The target was the ribonuclease P protein component from a Flavobacteriales bacterium.

Target sequence: MATFRKHEHLCRRLLIQEVFTTGRAVHDHPFKLVGKKLALPTVAPAQVAFSVPKRGMKRAVDRNRIKRLMREAYRQNKPNLYERLGTEGLQYAWLLIYQGKAGITYSEVEQKISRSLDRWMKEHG

Starting nanobody, numbered sequentially along the chain: QVQLQESGGGLVQPGGSLRLSCAASGYTSSNTVDNWVRQAPGEGREWVSGIELNSGYPYYADSVKGRFTIARDNVKNTLYLLMDSLKSDDTAVYYCARVVQEDGSNFIQIYWGQGTQVTVSS

Predicted starting complex, target first:
């Protein structure tokens, strides 16, 4: 059963700041994935934060639906992702940004998130 | 609807000073950090400084400590960067950015300004 616990959440302000300013990006519409290899304050192999910009999606109910889909898709992808993060002791921080419209399905979200993480690891991992 | 607009950039000699401003509109929350980020031509972005809107606590990159001061005027909803002892490698486009953590969670909003050019040249 996949989990997604607090120690896997990117919540530290300075870490978030480091990722969004100097992180390396992969674009796969409607997602932008920004990430960086860096030390984390927990033993988690990775931490992630999510953004559903208000500018592109005015209604809160729509943004909340997308947030739930993104969190669930990440949670389900996480076991496979962790196998690929390797054994070198490196840790990762990601910011996953949704830039699409409200009507996306879970299947599309899951597919795009999985591909974005795979591409990021191949290109920058 | 958060909107950010920088001003105050320009041409200055090494050793000189400038004050950048970032006028903000829209709501903020206690979980907001305002930032200055710069990008020199052909280079990646570099974080310069940040300030927590709640506490007023400032943060600086090592490269600017002692030379730059971040400040915020809550009445005018304006972020400042006071830059002293400028060097040629401070030449960059300077952006303000606002990061809002929703309920202290790992869900965030990021807003960027359009940038203002700072050129340090003799």
């Amino acid at each position: 059963m996949a989990t997604f616990r607090k120690h896997e959440h990117l919540c530290r302000r300075l870490l978030i700041q480091e990722v969004f300013t100097t992180g390396r990006a992969v674009h796969d519409h409607p997602f932008k994935l920004v990430g960086k290899k860096l030390a984390l304050p927990t033993v988690a192999p990775a931490q992630v934060a999510f953004s559903v910009p208000k500018r592109g999606m005015k209604r809160a109910v729509d943004r909340n639906r997308i947030k739930r889909l993104m969190r669930e898709a990440y949670r389900q992808n996480k076991p496979n992702l962790y196998e690929r993060l390797g054994t070198e002791g490196l840790q990762y921080a990601w910011l996953l940004i949704y830039q699409g419209k409200a009507g996306i399905t879970y299947s599309e979200v899951e597919q795009k998130i999985s591909r974005s993480l795979d591409r990021w690891m191949k290109e920058h991992g | 609807q958060v909107q950010l607009q920088e001003s105050g950039g320009g041409l200055v000699q090494p050793g000189g000073s400038l004050r950048l401003s970032c006028a903000a509109s829209g709501y903020t929350s206690s979980n907001t950090v305002d930032n200055w980020v710069r990008q020199a031509p052909g280079e990646g972005r570099e974080w310069v400084s940040g300030i927590e809107l709640n506490s007023g606590y400032p943060y600086y990159a090592d490269s600017v400590k002692g030379r730059f001061t971040i400040a915020r005027d809550n009445v005018k909803n304006t972020l400042y960067l006071l830059m002293d002892s400028l060097k040629s490698d401070d030449t960059a486009v300077y952006y303000c950015a606002r990061v809002v953590q929703e309920d202290g969670s790992n869900f965030i909003q990021i807003y960027w300004g359009q940038g203002t050019q700072v050129t340090v040249s003799s």

All structures and binding effects here came from computation rather than measurement.

The first mutant carried Q109K in the binder's CDR3 loop, where Gln109 hydrogen-bonded to the backbone of the target's Val52 and Lys54 and lay against Pro53 and Lys54. Relative to the starting design, which served as the reference, Q109K greatly weakened the predicted association. No reliable binding pose emerged. Lysine probably could not reproduce the amide's hydrogen bonds, and it brought a positive charge close to the target's Lys54.

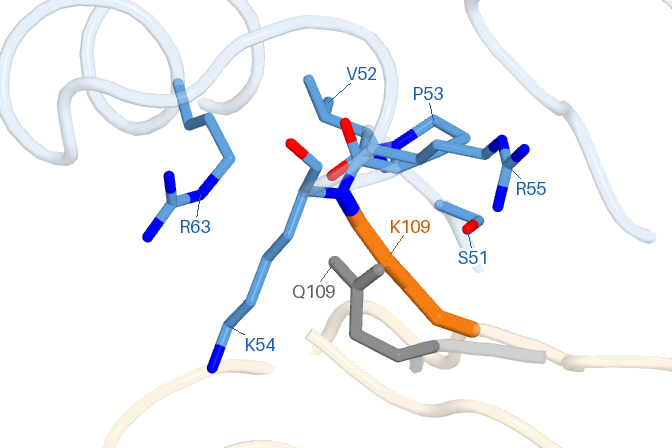
Q109K overlaid on the reference pose, with the old side chain gray, the new one orange and target residues, including Val52, Pro53 and Lys54, blue. The close-ups each come from a single predicted structure, whose polar contacts are dashed; the description keeps to bonds found in a majority of the models.

The next mutant paired N31R in CDR1 with N106I in CDR3. Asn31 only grazed the target's Arg13, while Asn106 touched its His9 and Ala49 and hydrogen-bonded to the backbones of Val48 and Phe50. For this pair, predicted binding improved greatly, and the mutant became the reference.

Ile106 kept the backbone bond to the target's Phe50 and nestled against Phe4, His9 and Phe50, an aromatic patch that plausibly suited a hydrocarbon better than an amide. Arg31 bonded to the backbone of the target's Cys11. Elsewhere, the binder's Tyr27 gained contact with target Lys54, and its Tyr59 moved from target Leu14 to Arg13. Neither mutation was tested alone, so the credit belonged to the pair.

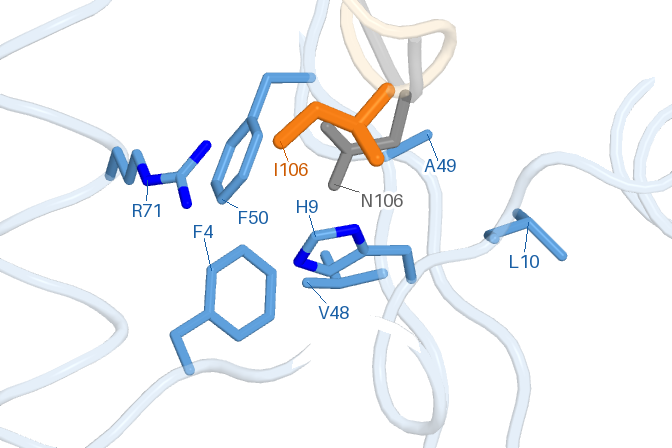
N106I among target residues including Phe4, His9 and Phe50.

Y57R changed a CDR2 tyrosine that had no lasting contact with the target. If this mutation were made, the predictions suggested, binding would improve. The mutant became the reference, carrying N31R and N106I with it. Arg57 found no steady partner either, so the contacts did not explain the gain.

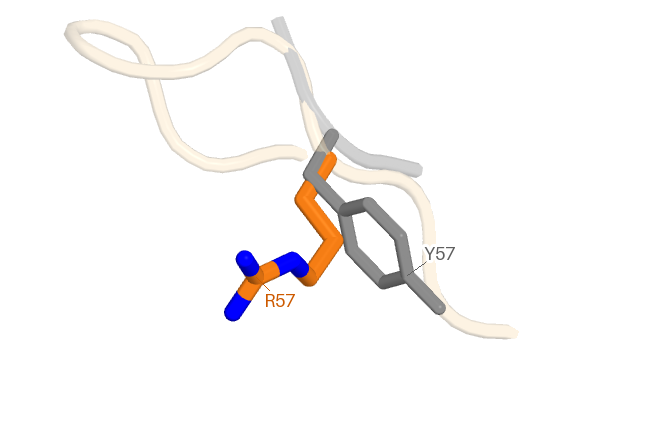
Y57R, with no target residue near enough to be drawn.

F107V and I110V trimmed two CDR3 side chains: Phe107 rested on the target's Phe50 and Lys67, and Ile110 on its Phe20. The result was a far looser predicted binder than the reference, with no dependable pose. The smaller valines may have left gaps in the hydrophobic packing at either site.

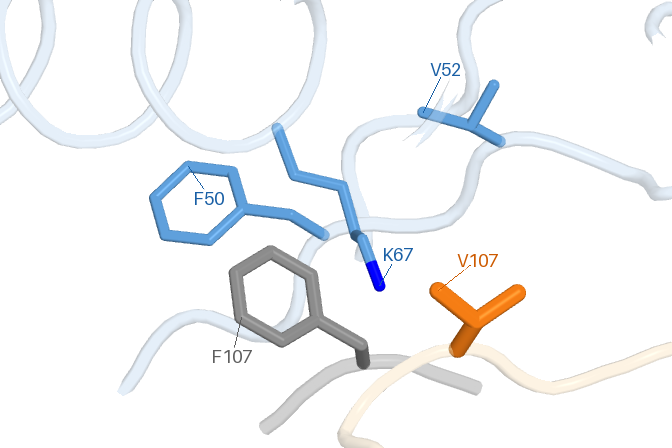
F107V beside the target's Phe50, Val52 and Lys67.

I108E replaced an isoleucine that touched the target's Leu95 and hydrogen-bonded through its backbone to Phe50 and Ser51. Compared with the reference, it sharply weakened the computed association. The binder could not be placed with confidence, probably because burying a charge against this hydrophobic stretch of the target's sheet was too costly.

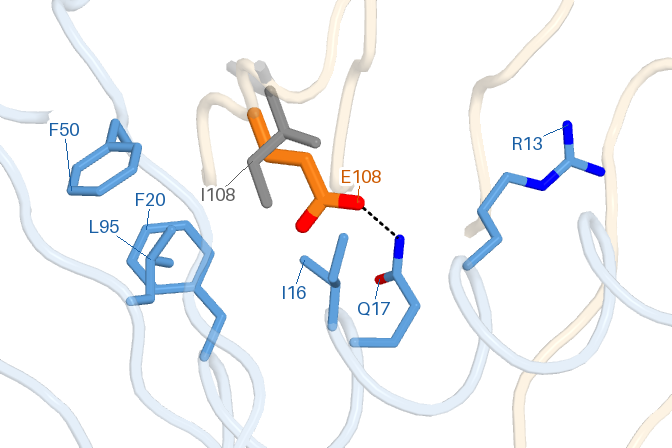
I108E near target residues including Ile16, Phe20, Phe50 and Leu95.

F107L changed only the ring that lay on the target's Phe50 and Lys67. Its predicted consequence was much worse binding, and no convincing complex formed. Leucine is hydrophobic too, so the site seemed to need the size or flat aromatic face of phenylalanine.

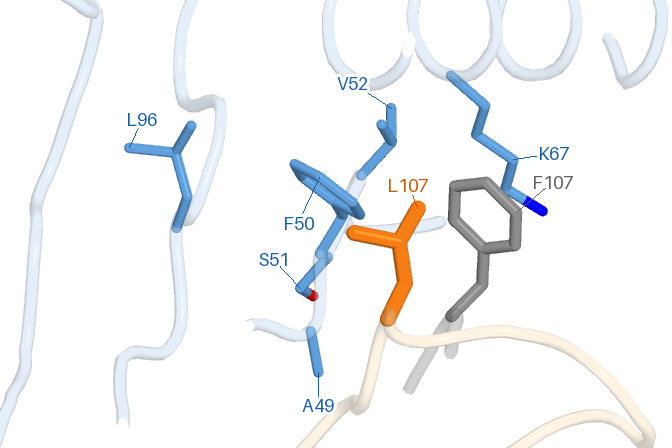
F107L overlaid on the reference pose near the target's Phe50, Val52 and Lys67.

Another mutant combined F107L with D103S, replacing an aspartate that formed a salt bridge with the target's Lys67. Were both made, binding would be expected to suffer badly. No reliable pose was found, but since F107L alone had done the same, the salt bridge's worth remained unknown.

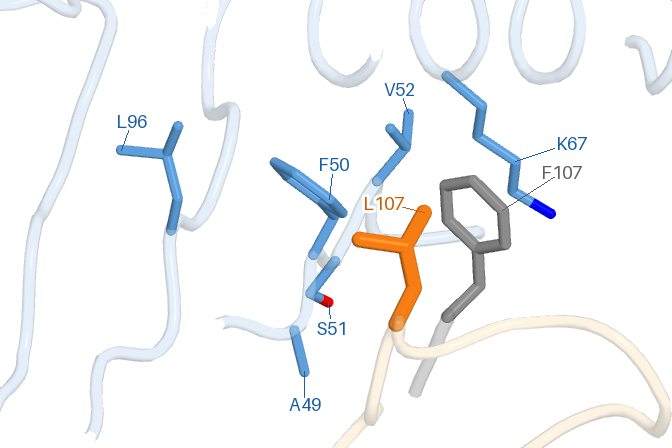
F107L from the double mutant, overlaid on the reference pose near the target's Phe50 and Lys67.

I106N and Q109P altered the isoleucine on the target's His9 and Phe50 and the glutamine bonded to its Val52 and Lys54. This pair gave a much looser predicted binder than the reference, and its placement was uncertain. Proline cannot make glutamine's hydrogen bonds and constrains the backbone, which may have compounded a loss of hydrophobic contact at binder position 106.

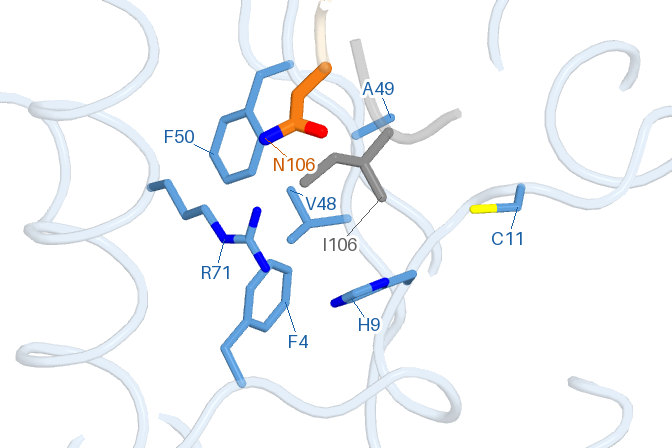
I106N overlaid on the reference pose near the target's Phe4, His9 and Phe50.

F107P and Q109P replaced the ring on the target's Phe50 and the amide beside its Pro53. Against the reference, they greatly weakened the modelled association, leaving no trustworthy pose. Two prolines flanking the binder's Ile108 probably distorted the segment that paired with the target's strand.

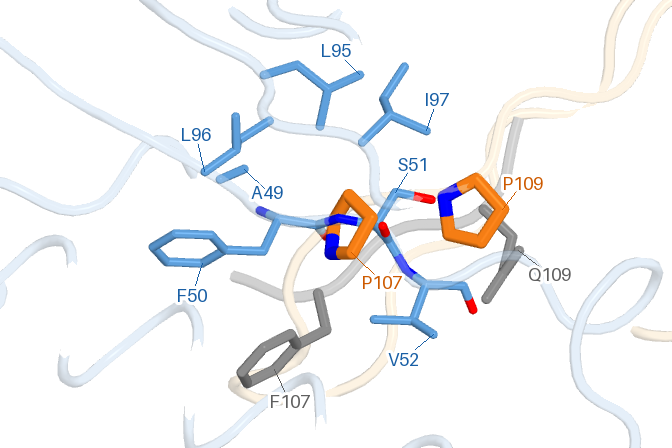
F107P and Q109P overlaid on the reference pose along the target's Ala49 to Val52.

V99F enlarged a CDR3 valine that sat against the target's Phe20. Here the computed effect was a steep fall in binding, with no settled pose. The binder's Asn35, Ile110 and Trp112 already surrounded that target ring, so there was probably no room for another.

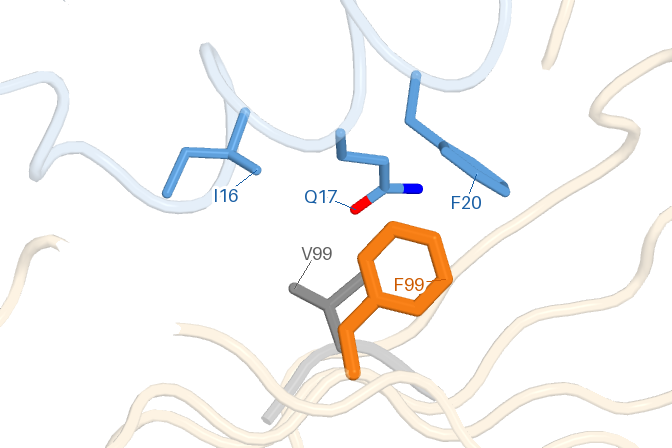
V99F facing the target's Ile16, Gln17 and Phe20.

Q101F and E102R came together. Gln101 bonded to the backbone of the target's Cys11 and touched Ile16, while Glu102 formed a salt bridge with target Lys67. With both mutations, binding would be severely compromised, according to the prediction. No clear pose emerged. Either losing the hydrogen bond or setting a positive charge opposite a lysine could have been responsible.

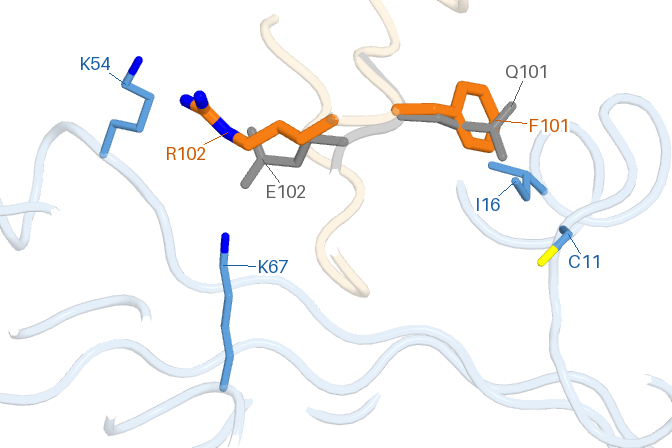
Q101F and E102R overlaid on the reference pose near the target's Cys11, Ile16, Lys54 and Lys67.

R31G and Q101Y changed two neighbours of the target's Cys11: Arg31, which only brushed it in this reference, and Gln101, which bonded to its backbone. The resulting binder was predicted to be far looser than the reference. Gly31 made no lasting contact, and Tyr101 lay against the target's Arg12 and Leu15 instead. The binder's Tyr27 and Asn35 also lost their contacts. As with phenylalanine, a ring seemed a poor substitute for Gln101, though neither swap was tested alone.

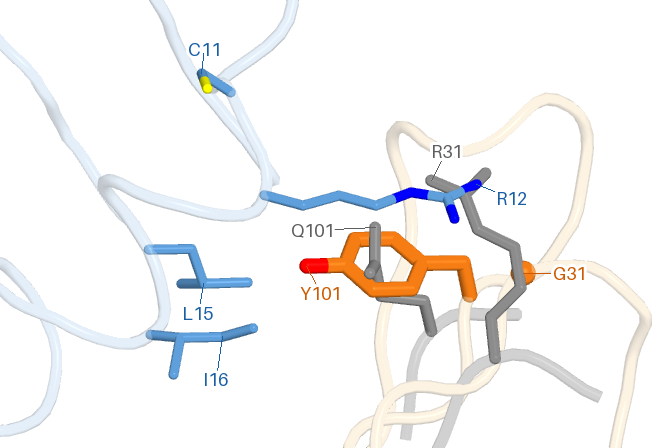
Q101Y and R31G near the target's Cys11, Arg12, Leu15 and Ile16.

Y111F removed the hydroxyl from a CDR3 tyrosine that scarcely reached the target's Lys54. Relative to the reference, it weakened the predicted association by a wide margin. Phe111 had no steady target contact, and the binder's Asn35 lost touch with target Phe20. These small changes did not explain so large a drop.

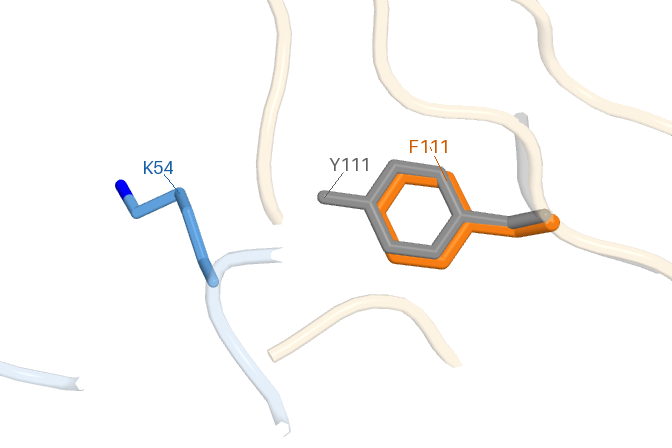
Y111F beside the target's Lys54.

Y59I replaced the CDR2 tyrosine lying against the target's Arg13. The modelled consequence was far poorer binding. Ile59 merely skimmed target Leu14, although the binder's Glu52 gained a salt bridge to Arg13. An aromatic face can pair well with arginine's flat, charged tip, and the new bridge apparently did not make up for it.

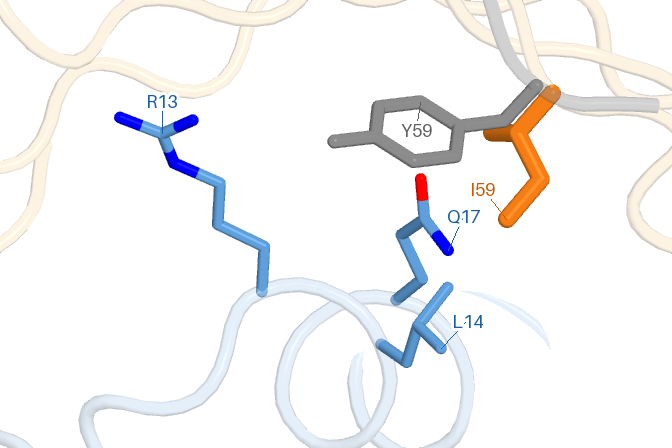
Y59I near the target's Arg13, Leu14 and Gln17.

I106N and F107P changed adjacent residues that both leaned on the target's Phe50. If they were made together, a large loss of binding would be expected. The mutant had no credible pose, plausibly because it gave up much of its hydrophobic packing while proline strained the paired backbone.

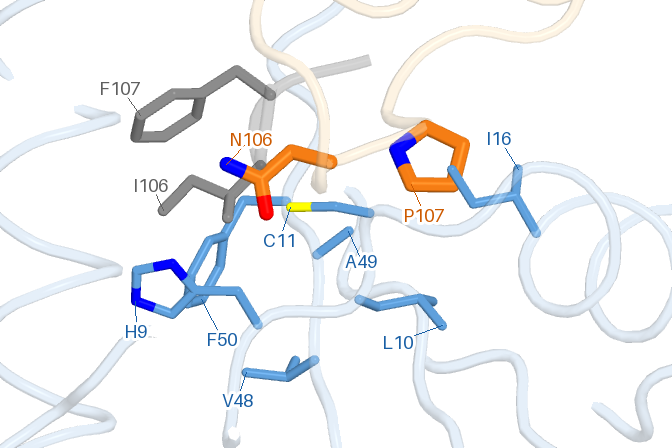
I106N and F107P overlaid on the reference pose near the target's His9, Ala49 and Phe50.

S105F and I106W added bulk where Ser105 lightly touched the target's Leu10 and Cys11, and Ile106 met its His9 and Phe50. This produced a looser predicted binder than the reference. Phe105 reached the target's Lys6 and His9, while Trp106 spread over Phe4, Arg5, Glu8, His9, Val48 and Phe50. However, the pose shifted, separating the binder's Tyr27, Val33 and Asn35 from target Lys54, Arg13 and Phe20, respectively. The large rings seemed to gain local contact at the expense of the overall fit.

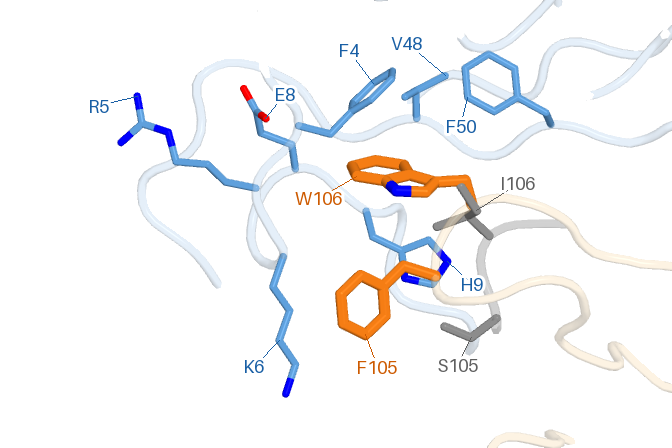
S105F and I106W among target residues including Phe4, Lys6, His9 and Phe50.

I106N and Q109N replaced the isoleucine on the target's His9 and Phe50 and shortened the glutamine bonded to its Val52 and Lys54. Compared with the reference, they greatly weakened the computed association. Asn106 recovered its bond to the backbone of target Val48, but Asn109 only grazed Ser51 and Val52, probably being too short to make glutamine's bonds. The binder's Tyr27, Arg45 and Tyr59 also lost contacts, while Asn35 and Glu52 gained some. Either mutation could have contributed.

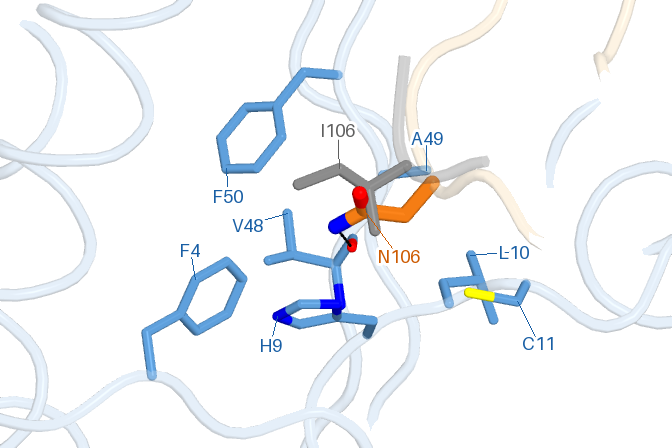
I106N near target residues including His9, Val48 and Phe50.

The best design overall carried N31R, Y57R and N106I. It was predicted to bind far better than the start, with a confidently modelled interface.

Final sequence: QVQLQESGGGLVQPGGSLRLSCAASGYTSSRTVDNWVRQAPGEGREWVSGIELNSGRPYYADSVKGRFTIARDNVKNTLYLLMDSLKSDDTAVYYCARVVQEDGSIFIQIYWGQGTQVTVSS

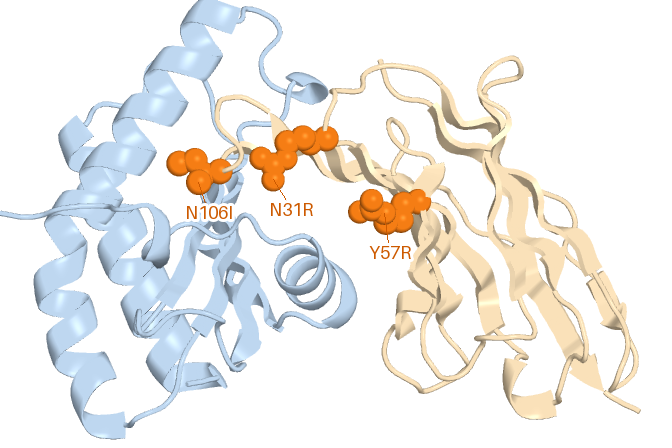
The final complex, with the target pale blue, the binder pale orange and the side chains changed by N31R, Y57R and N106I as orange spheres.

For this target, the predictions favored a CDR3 whose backbone paired with the strand around target Phe50, with isoleucine at binder position 106, phenylalanine at 107 and a hydrophobic residue at 108. They favored glutamines at 101 and 109 to reach the target's loop backbone, a compact valine at 99 against target Phe20, and tyrosine at 59 against target Arg13. The best design also had Arg31, Ile110 and acidic residues at 102 and 103 facing target Lys67, though none was tested alone. The binder's Arg57 and Tyr111 were preferred for reasons the contacts left open.

The predictions argued against prolines in the paired segment, glutamate at 108, lysine at 109, smaller side chains at 107 and a bulky ring at 99. Double mutants also cast doubt on rings at 101, 105 and 106, even where those rings touched more of the target.